# Side-chain substitutions in a minibinder against a Helicobacter DUF177 protein

The target, a DUF177 domain-containing protein from Helicobacter, is modelled with this sequence: MRIAFRKVYSGPKEIHCELDVDSSYIDEHEKAFLSGNIERVSPKLVKFQGKLYAKLELICVKSGEPFYKVIEQDLTLYFSDGIWNIQSQTLAIESLDVIEFFDGFIDFDFVLKSEIESIRLDYNVKE

The starting design is a 74-residue minibinder: DVLDRLRERGIELKPFRGEDPYIFKRGDFYYLLDADDPPPIYIVRPPDDDGDDITFIRYLRPEKFDGLVERILQ

Here is the predicted structure of the unmutated complex.
């Protein structure tokens, strides 16, 4: 699912994105989804505010063994239409929460994939 | 030091566009590394094949680097 930056206005717009998540230890597809609102906050910047839901197979860093974890978390992200680190904005935004796109579209499928990858790279410990 | 840890694990690092930062592929993602200490790490969506048209950049928090190294163990 993609949304053009030029089509995002200052009022909130609902979005919902799903994708299948592979699992080595369950013979069924799990789903992850990203659900919330987007709105323009400046000429180049769009804010997402919502939730991430996923059931993930993670690797315990202490034992090396796989385990399941249900992820349900609030999520705030910013999407930049091009390079963000060139600032003329009055907003104080942590750069780690900014995702830059360079083709004029916000690709929510890839946003969701990258969130899952980021969680897989955490210091995950069973329990 | 960080780049050496990846090389010791058998990861081939190559300059992005012939310069820094360095890039490697893992699964559906490309990882872009700067040579700073600690290195900033980005998830990127590569172009097809030979292109250099990056369409997506996302910065990872530095604490995720150890997780990346551990998951590259084979």
């Amino acid at each position: 699912m993609r949304i053009a930056f030029r089509k995002v206005y200052s009022g909130p717009k609902e979005i919902h994105c799903e994708l299948d998540v592979d699992s080595s230890y369950i013979d069924e597809h799990e789903k992850a989804f990203l659900s919330g609102n987007i709105e323009r906050v400046s000429p180049k910047l769009v804010k997402f505010q919502g939730k991430l839901y996923a059931k993930l197979e993670l690797i315990c860093v202490k034992s090396g063994e796989p385990f399941y974890k249900v992820i349900e978390q609030d999520l705030t992200l910013y999407f930049s239409d091009g390079i963000w680190n060139i600032q003329s904005q009055t907003l104080a935004i942590e750069s780690l929460d900014v995702i830059e796109f360079f083709d004029g579209f916000i690709d929510f499928d890839f946003v969701l994939k990258s969130e899952i990858e980021s969680i897989r790279l955490d210091y995950n410990v069973k329990e | 030091d960080v780049l050496d840890r990846l090389r010791e694990r058998g990861i081939e690092l190559k300059p992005f566009r012939g310069e820094d930062p360095y890039i490697f592929k893992r699964g559906d993602f490309y990882y872009l590394l700067d040579a700073d200490d600690p290195p900033p790490i980005y998830i990127v969506r590569p172009p097809d094949d030979d292109g250099d048209d990056i369409t997506f950049i996302r910065y990872l928090r530095p604490e995720k680097f150890d997780g990346l190294v551990e998951r590259i163990l084979q």

The site comprises a target strand around I99 to F102 and a helix carrying F110, S114, E117 and L121. The binder's fourth strand pairs with that strand through backbone hydrogen bonds, while side chains from its sheet and second helix meet the target helix. All structures and binding effects described here are computed, not measured. Each trial modifies the baseline, meaning the best design so far, and only advantageous substitutions are carried forward.

## Trial 1: F29P + R58H

Binder F29, in the second strand, rests against target F110, K113, S114 and E117. Binder R58, in the fourth, contacts target I99, hydrogen-bonds to S114 and forms a salt bridge with E115. F29P + R58H is predicted to be severely damaging, and the binder cannot be placed reliably. Proline may distort the strand, and histidine lacks arginine's reach and dependable charge, but their effects cannot be separated.

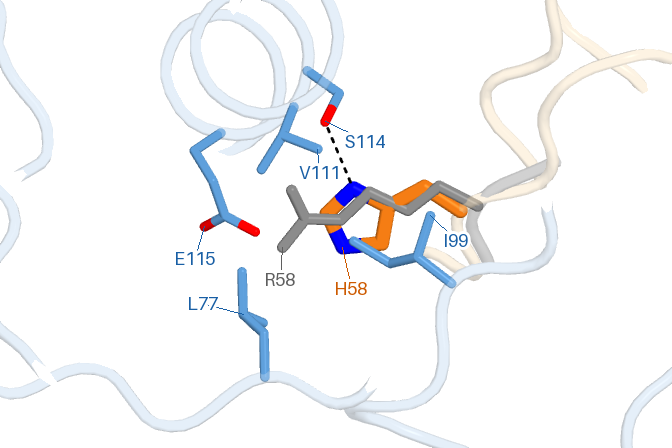
R58H beside target I99, S114 and E115, with the old side chain gray, the new one orange and target residues blue. These views use one predicted model apiece and draw its polar contacts as dashes; the description keeps to bonds found in a majority of the models.

## Trial 2: R45E + Y59R

Binder R45, in the third strand, forms salt bridges with target D103 and D107 and touches F110, while binder Y59 meets target L96. R45E + Y59R is predicted to be tolerated, leaving the baseline unchanged. R59 still meets L96, but E45 has no stable partner. Binder D28 and K64 gain contacts with target Y25 and L121, respectively, and binder F29 loses F110. The salt bridges may be dispensable, or their loss may be offset.

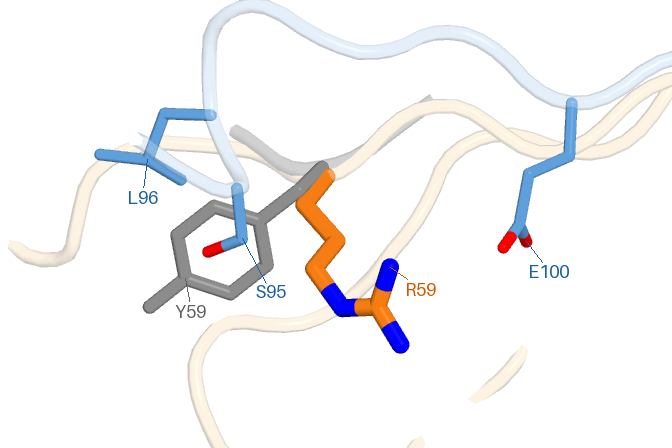
Y59R with target S95, L96 and E100.

## Trial 3: L60S + L68Q

Binder L60, in a loop, grazes target S118 and L121, and binder L68 leans on L121 from the second helix. The prediction for L60S + L68Q is that it is severely damaging. No reliable bound arrangement emerges. Two polar replacements plausibly weaken the hydrophobic surroundings of L121 or the binder's own core, though either could be responsible.

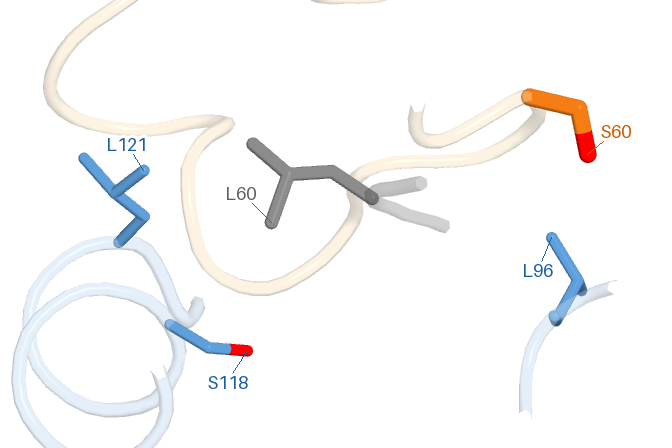
L60S, superimposed on the baseline pose, near target L96, S118 and L121.

## Trial 4: G67A

G67A adds a methyl group in the binder's second helix, where glycine only brushes target L121. It is predicted to be tolerated. Alanine now sits against L121, but the added contact is apparently too small to matter, and the baseline stands.

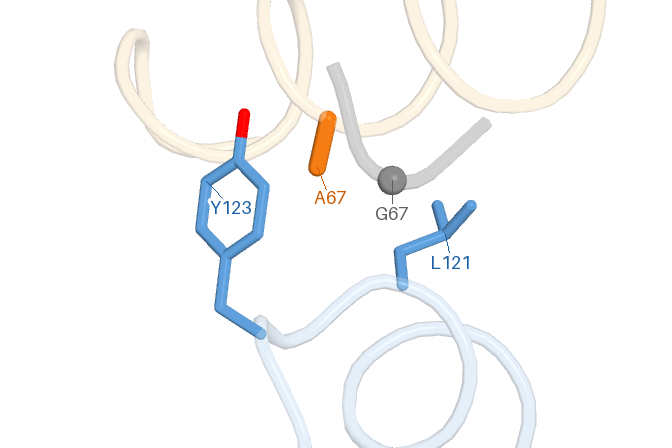
G67A beside target L121 and Y123.

## Trial 5: I57V

Binder I57 shares a backbone hydrogen bond with target E100 and lies against F102. Shortening it through I57V is predicted to be tolerated, without gain. Valine preserves both interactions, and binder I43 picks up target S114. Both side chains are β-branched and suit a strand, which probably explains the equivalence.

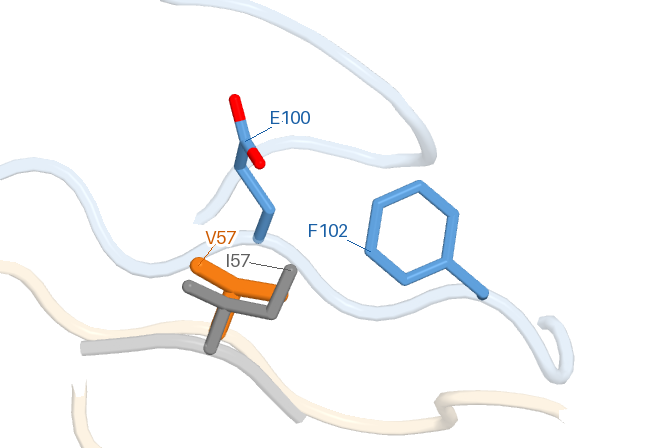
I57V with target E100 and F102.

## Trial 6: P40R + E63P

Neither P40, in the binder's third strand, nor E63, in one of its loops, contacts the target consistently. P40R + E63P is predicted to be advantageous and becomes the baseline. R40 has no stable partner and P63 only skims target L121, so contacts explain little. Removing a strand proline or stiffening a loop might favor the bound conformation.

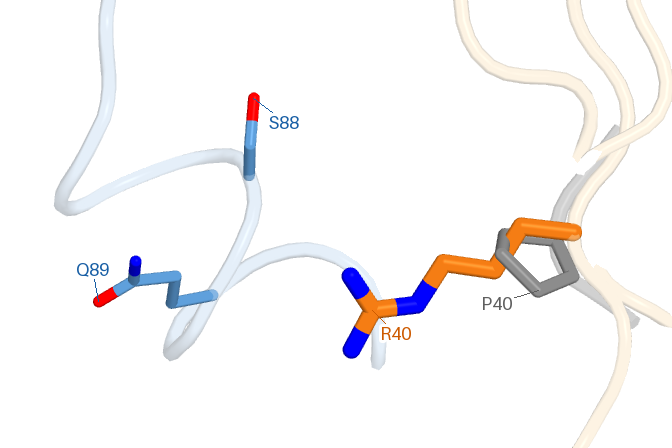
P40R near target S88 and Q89.

## Trial 7: R58H + Y59V

In this baseline, binder R58 still engages target I99, S114 and E115, whereas binder Y59 has no lasting contact. R58H + Y59V is predicted to be severely damaging, leaving the binding geometry unresolved. Since R58H also features in trial 1, loss of arginine's hydrogen bond and salt bridge is the likeliest cause, although neither trial isolates it.

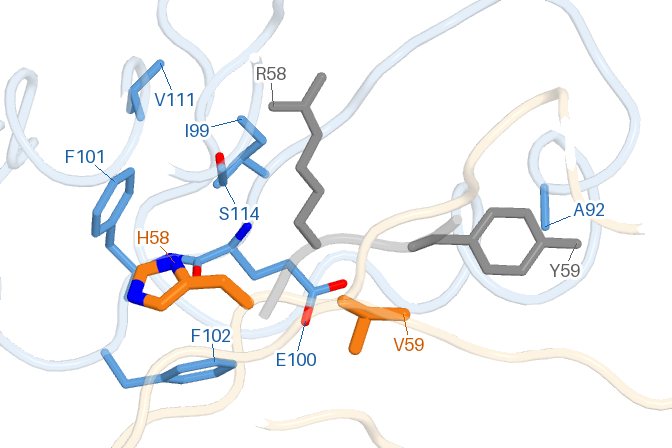
R58H + Y59V, overlaid on the baseline pose, with target residues including I99, V111 and S114.

## Trial 8: G67D

G67D introduces a negative charge where the binder's glycine lies at the fringe of target L121. Predicted to be advantageous, it joins the baseline. D67 makes only a glancing contact with target Y123, but binder R40 now reaches target L96, and binder L60 settles against target S118. The benefit may come from a subtle reseating of the binder that alanine does not produce.

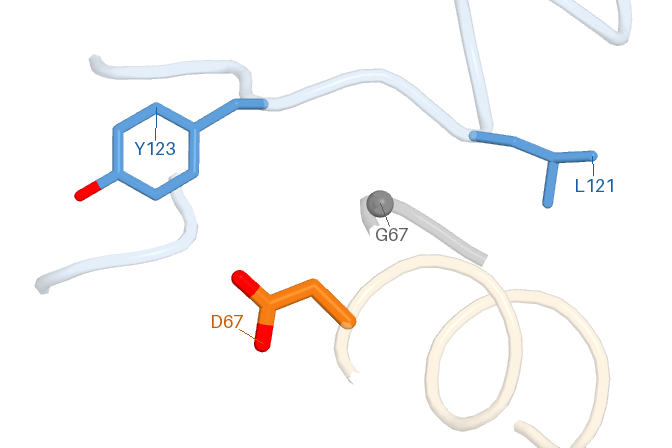
G67D beside target L121 and Y123.

## Trial 9: R71L

From the second helix, binder R71 hydrogen-bonds to the backbone of target R120 and touches L121. R71L is predicted to be damaging. Leucine keeps the L121 contact, but its side chain cannot donate a hydrogen bond. Binder R40, I54 and I57 also lose packing against target L96, F102 and E100, respectively, suggesting that the arginine helps position the whole binder.

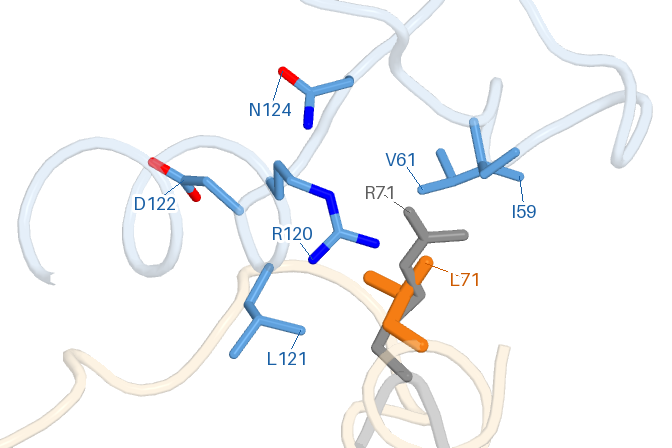
R71L among target V61, R120, L121 and D122.

## Trial 10: P21A

P21 lies in the binder's first strand and has no persistent target contact. P21A is predicted to be advantageous and is carried forward. Alanine has no target partner either, so the interface offers no explanation. Restoring a backbone amide hydrogen may help the binder's sheet.

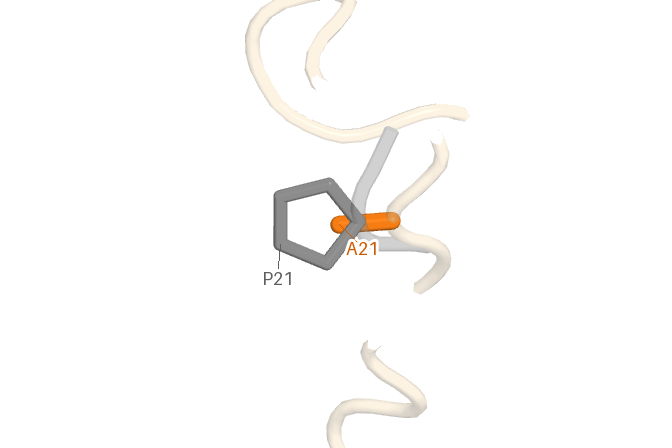
P21A, with no target residue close enough to draw.

## Trial 11: P15R + I57L

Binder P15 is a loop residue without a stable partner, while binder I57 pairs with the backbone of target E100 and lies against E100 and F102. Together, P15R + I57L is predicted to be advantageous, and both substitutions enter the baseline. L57 reproduces the isoleucine's interactions and R15 gains none, so the contacts neither explain the improvement nor assign it to one substitution.

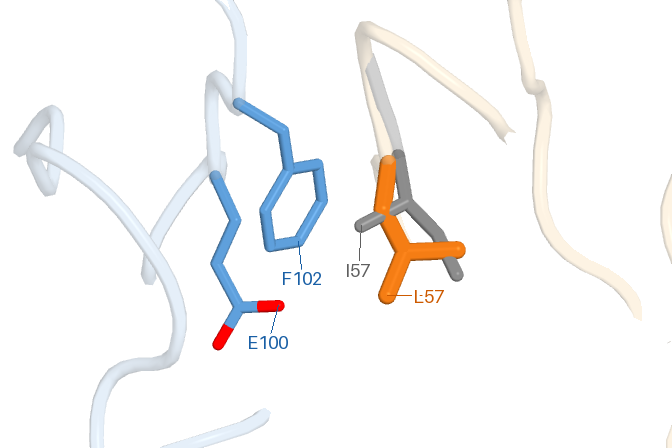
I57L with target E100 and F102.

## Trial 12: D20N

D20N removes a charge from a binder loop position that does not engage the target. It is predicted to be tolerated and is not retained. Asparagine likewise finds no partner, suggesting that this charge matters little.

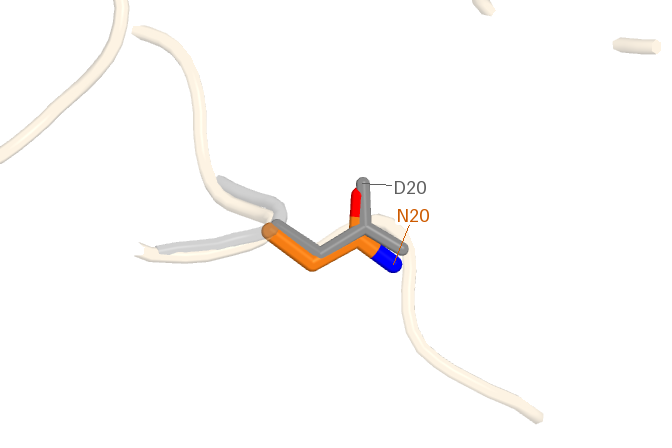
D20N, with no target residue within drawing range.

## Trial 13: F56I

Binder F56, in the fourth strand, spans target I99 and F101 on the strand and F110 and S114 on the helix. F56I is predicted to be damaging. Isoleucine keeps F101 and F110 and adds target D107, but loses I99 and S114. Binder F29 and R40 also lose target F110 and L96, respectively. New hydrogen bonds from binder R58 and R61 to the target backbone do not compensate. The broad aromatic ring probably fills this space better than a smaller, branched side chain.

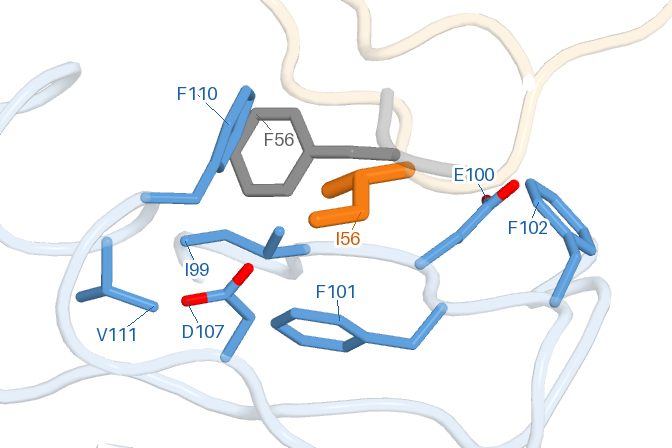
F56I among target I99, F101, D107 and F110.

## Trial 14: K64R

The binder's loop residue K64 contacts target S118 and D122 in the starting design but holds neither in the current baseline. K64R is predicted to be tolerated, and lysine stays. Arginine also makes no lasting contact, consistent with a neutral exchange of positive side chains.

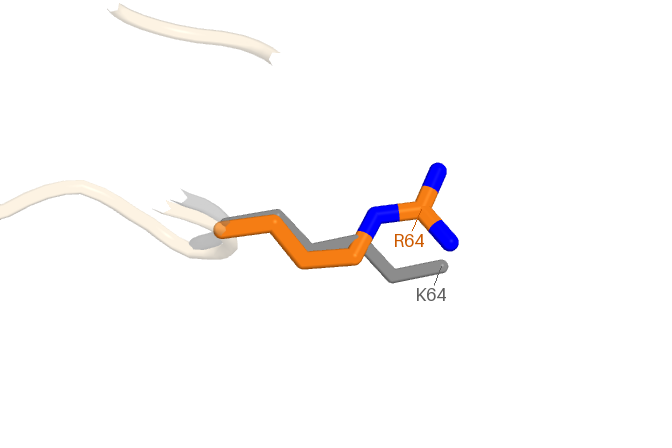
K64R, with no target residue near enough to show.

## Trial 15: F29N

Binder F29 now covers target Y25 as well as F110, K113, S114 and E117. The substitution F29N is predicted to be damaging. Asparagine hydrogen-bonds to K113 and E117 but gives up Y25, F110 and S114, while binder F56 gains target V111. The new polar bonds apparently cannot replace the surface buried by the ring.

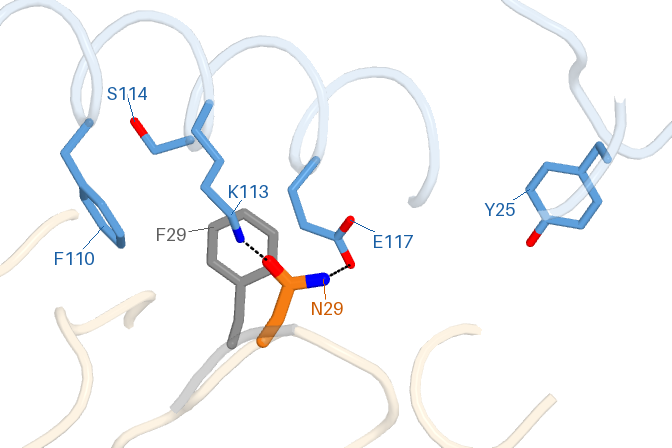
F29N with target Y25, F110, K113, S114 and E117.

## Trial 16: P62T

Binder P62 occupies the loop before the second helix, without consistently touching the target. P62T is predicted to be tolerated, so the baseline remains. Threonine is equally unengaged, and proline's rigidity seems unnecessary here.

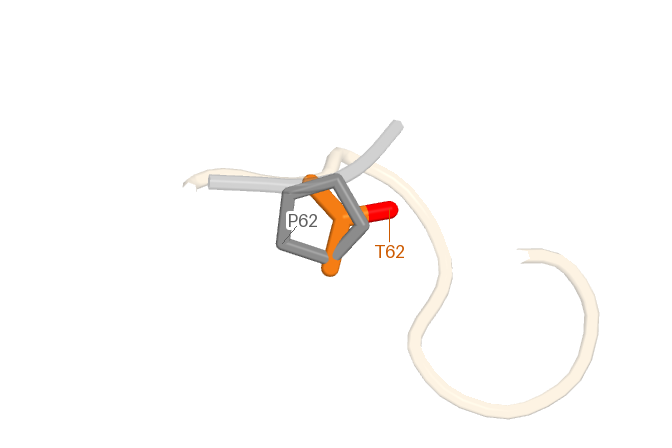
P62T, with no target residue close enough to appear.

## Trial 17: F29L + L68M

Binder F29 lies across target Y25 and the helix from F110 to E117, and binder L68 meets target L121. F29L + L68M is predicted to be damaging. M68 keeps L121, whereas L29 retains F110, K113 and E117 but loses Y25 and S114. Elsewhere, binder P63 gains target Y123 and binder R40 loses target L96. As with F29N, the missing ring is a plausible cause, although methionine may contribute.

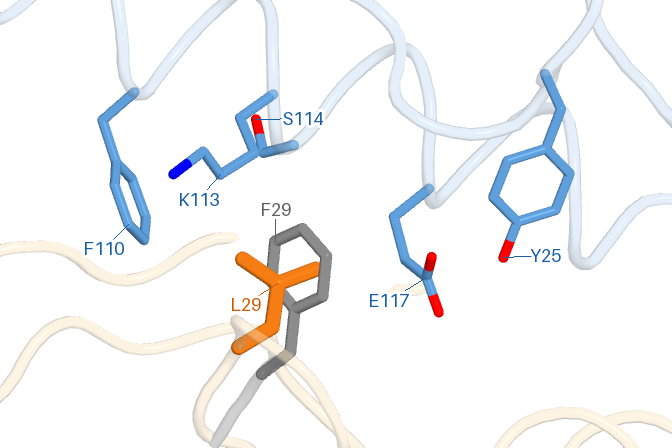
F29L with target Y25, F110, K113, S114 and E117.

## Trial 18: I72L

Binder I72 contacts target L121 from the second helix. I72L is predicted to be tolerated and is not adopted. Leucine maintains the contact, suggesting that either aliphatic shape serves.

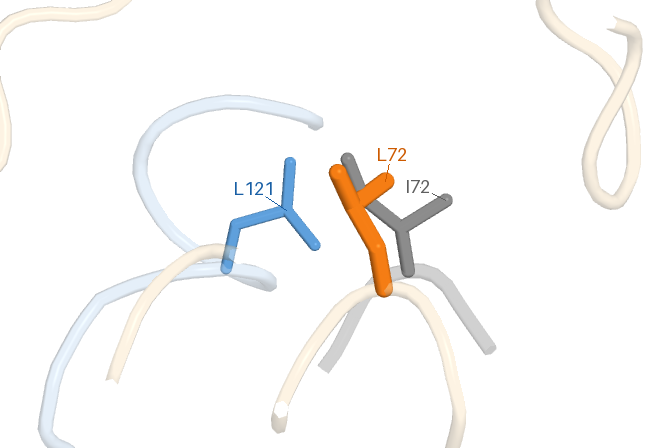
I72L beside target L121.

## The final design and what the target favors

The best design is the baseline from trial 11, carrying P15R + P21A + P40R + I57L + E63P + G67D. It is predicted to be far better than the starting design, and its interface is modelled with confidence.

Its sequence is: DVLDRLRERGIELKRFRGEDAYIFKRGDFYYLLDADDPPRIYIVRPPDDDGDDITFLRYLRPPKFDDLVERILQ

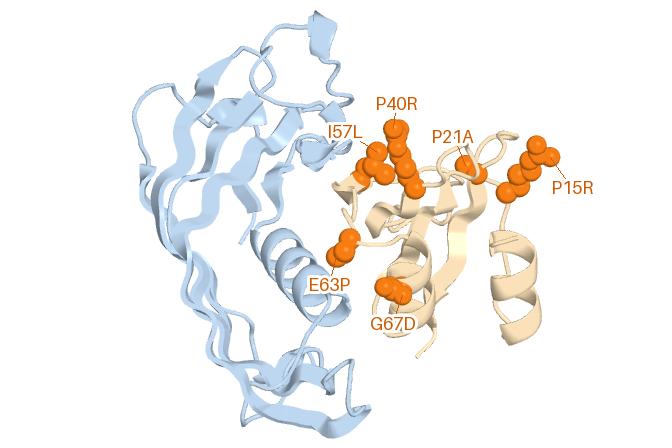
The final complex, with the target pale blue, the binder pale orange and side chains that differ from the start as orange spheres.

The predictions favor a binder whose positions 55 and 57 pair with the backbone of target F102 and E100, and which presents aromatic rings to the target helix. Binder F56 fills the space between strand and helix, and binder F29 covers the surface around target F110 and S114. Every variant with a smaller side chain at either position fares worse.

Arginine is favored at binder position 71, where it reaches the backbone of target R120, and probably at 58, where it engages target S114 and E115. Binder positions 60, 68 and 72 appear best kept hydrophobic near target S118 and L121, although the evidence for 58, 60 and 68 comes from paired substitutions. Position 57 accepts several aliphatic residues.

The predicted gains arise mostly at the margins of the interface or outside it, and three of the retained substitutions remove prolines. The predictions therefore favor refining the scaffold and rim while avoiding loss of the two rings, shortening of those two arginines, or paired polar replacements at binder positions 60 and 68.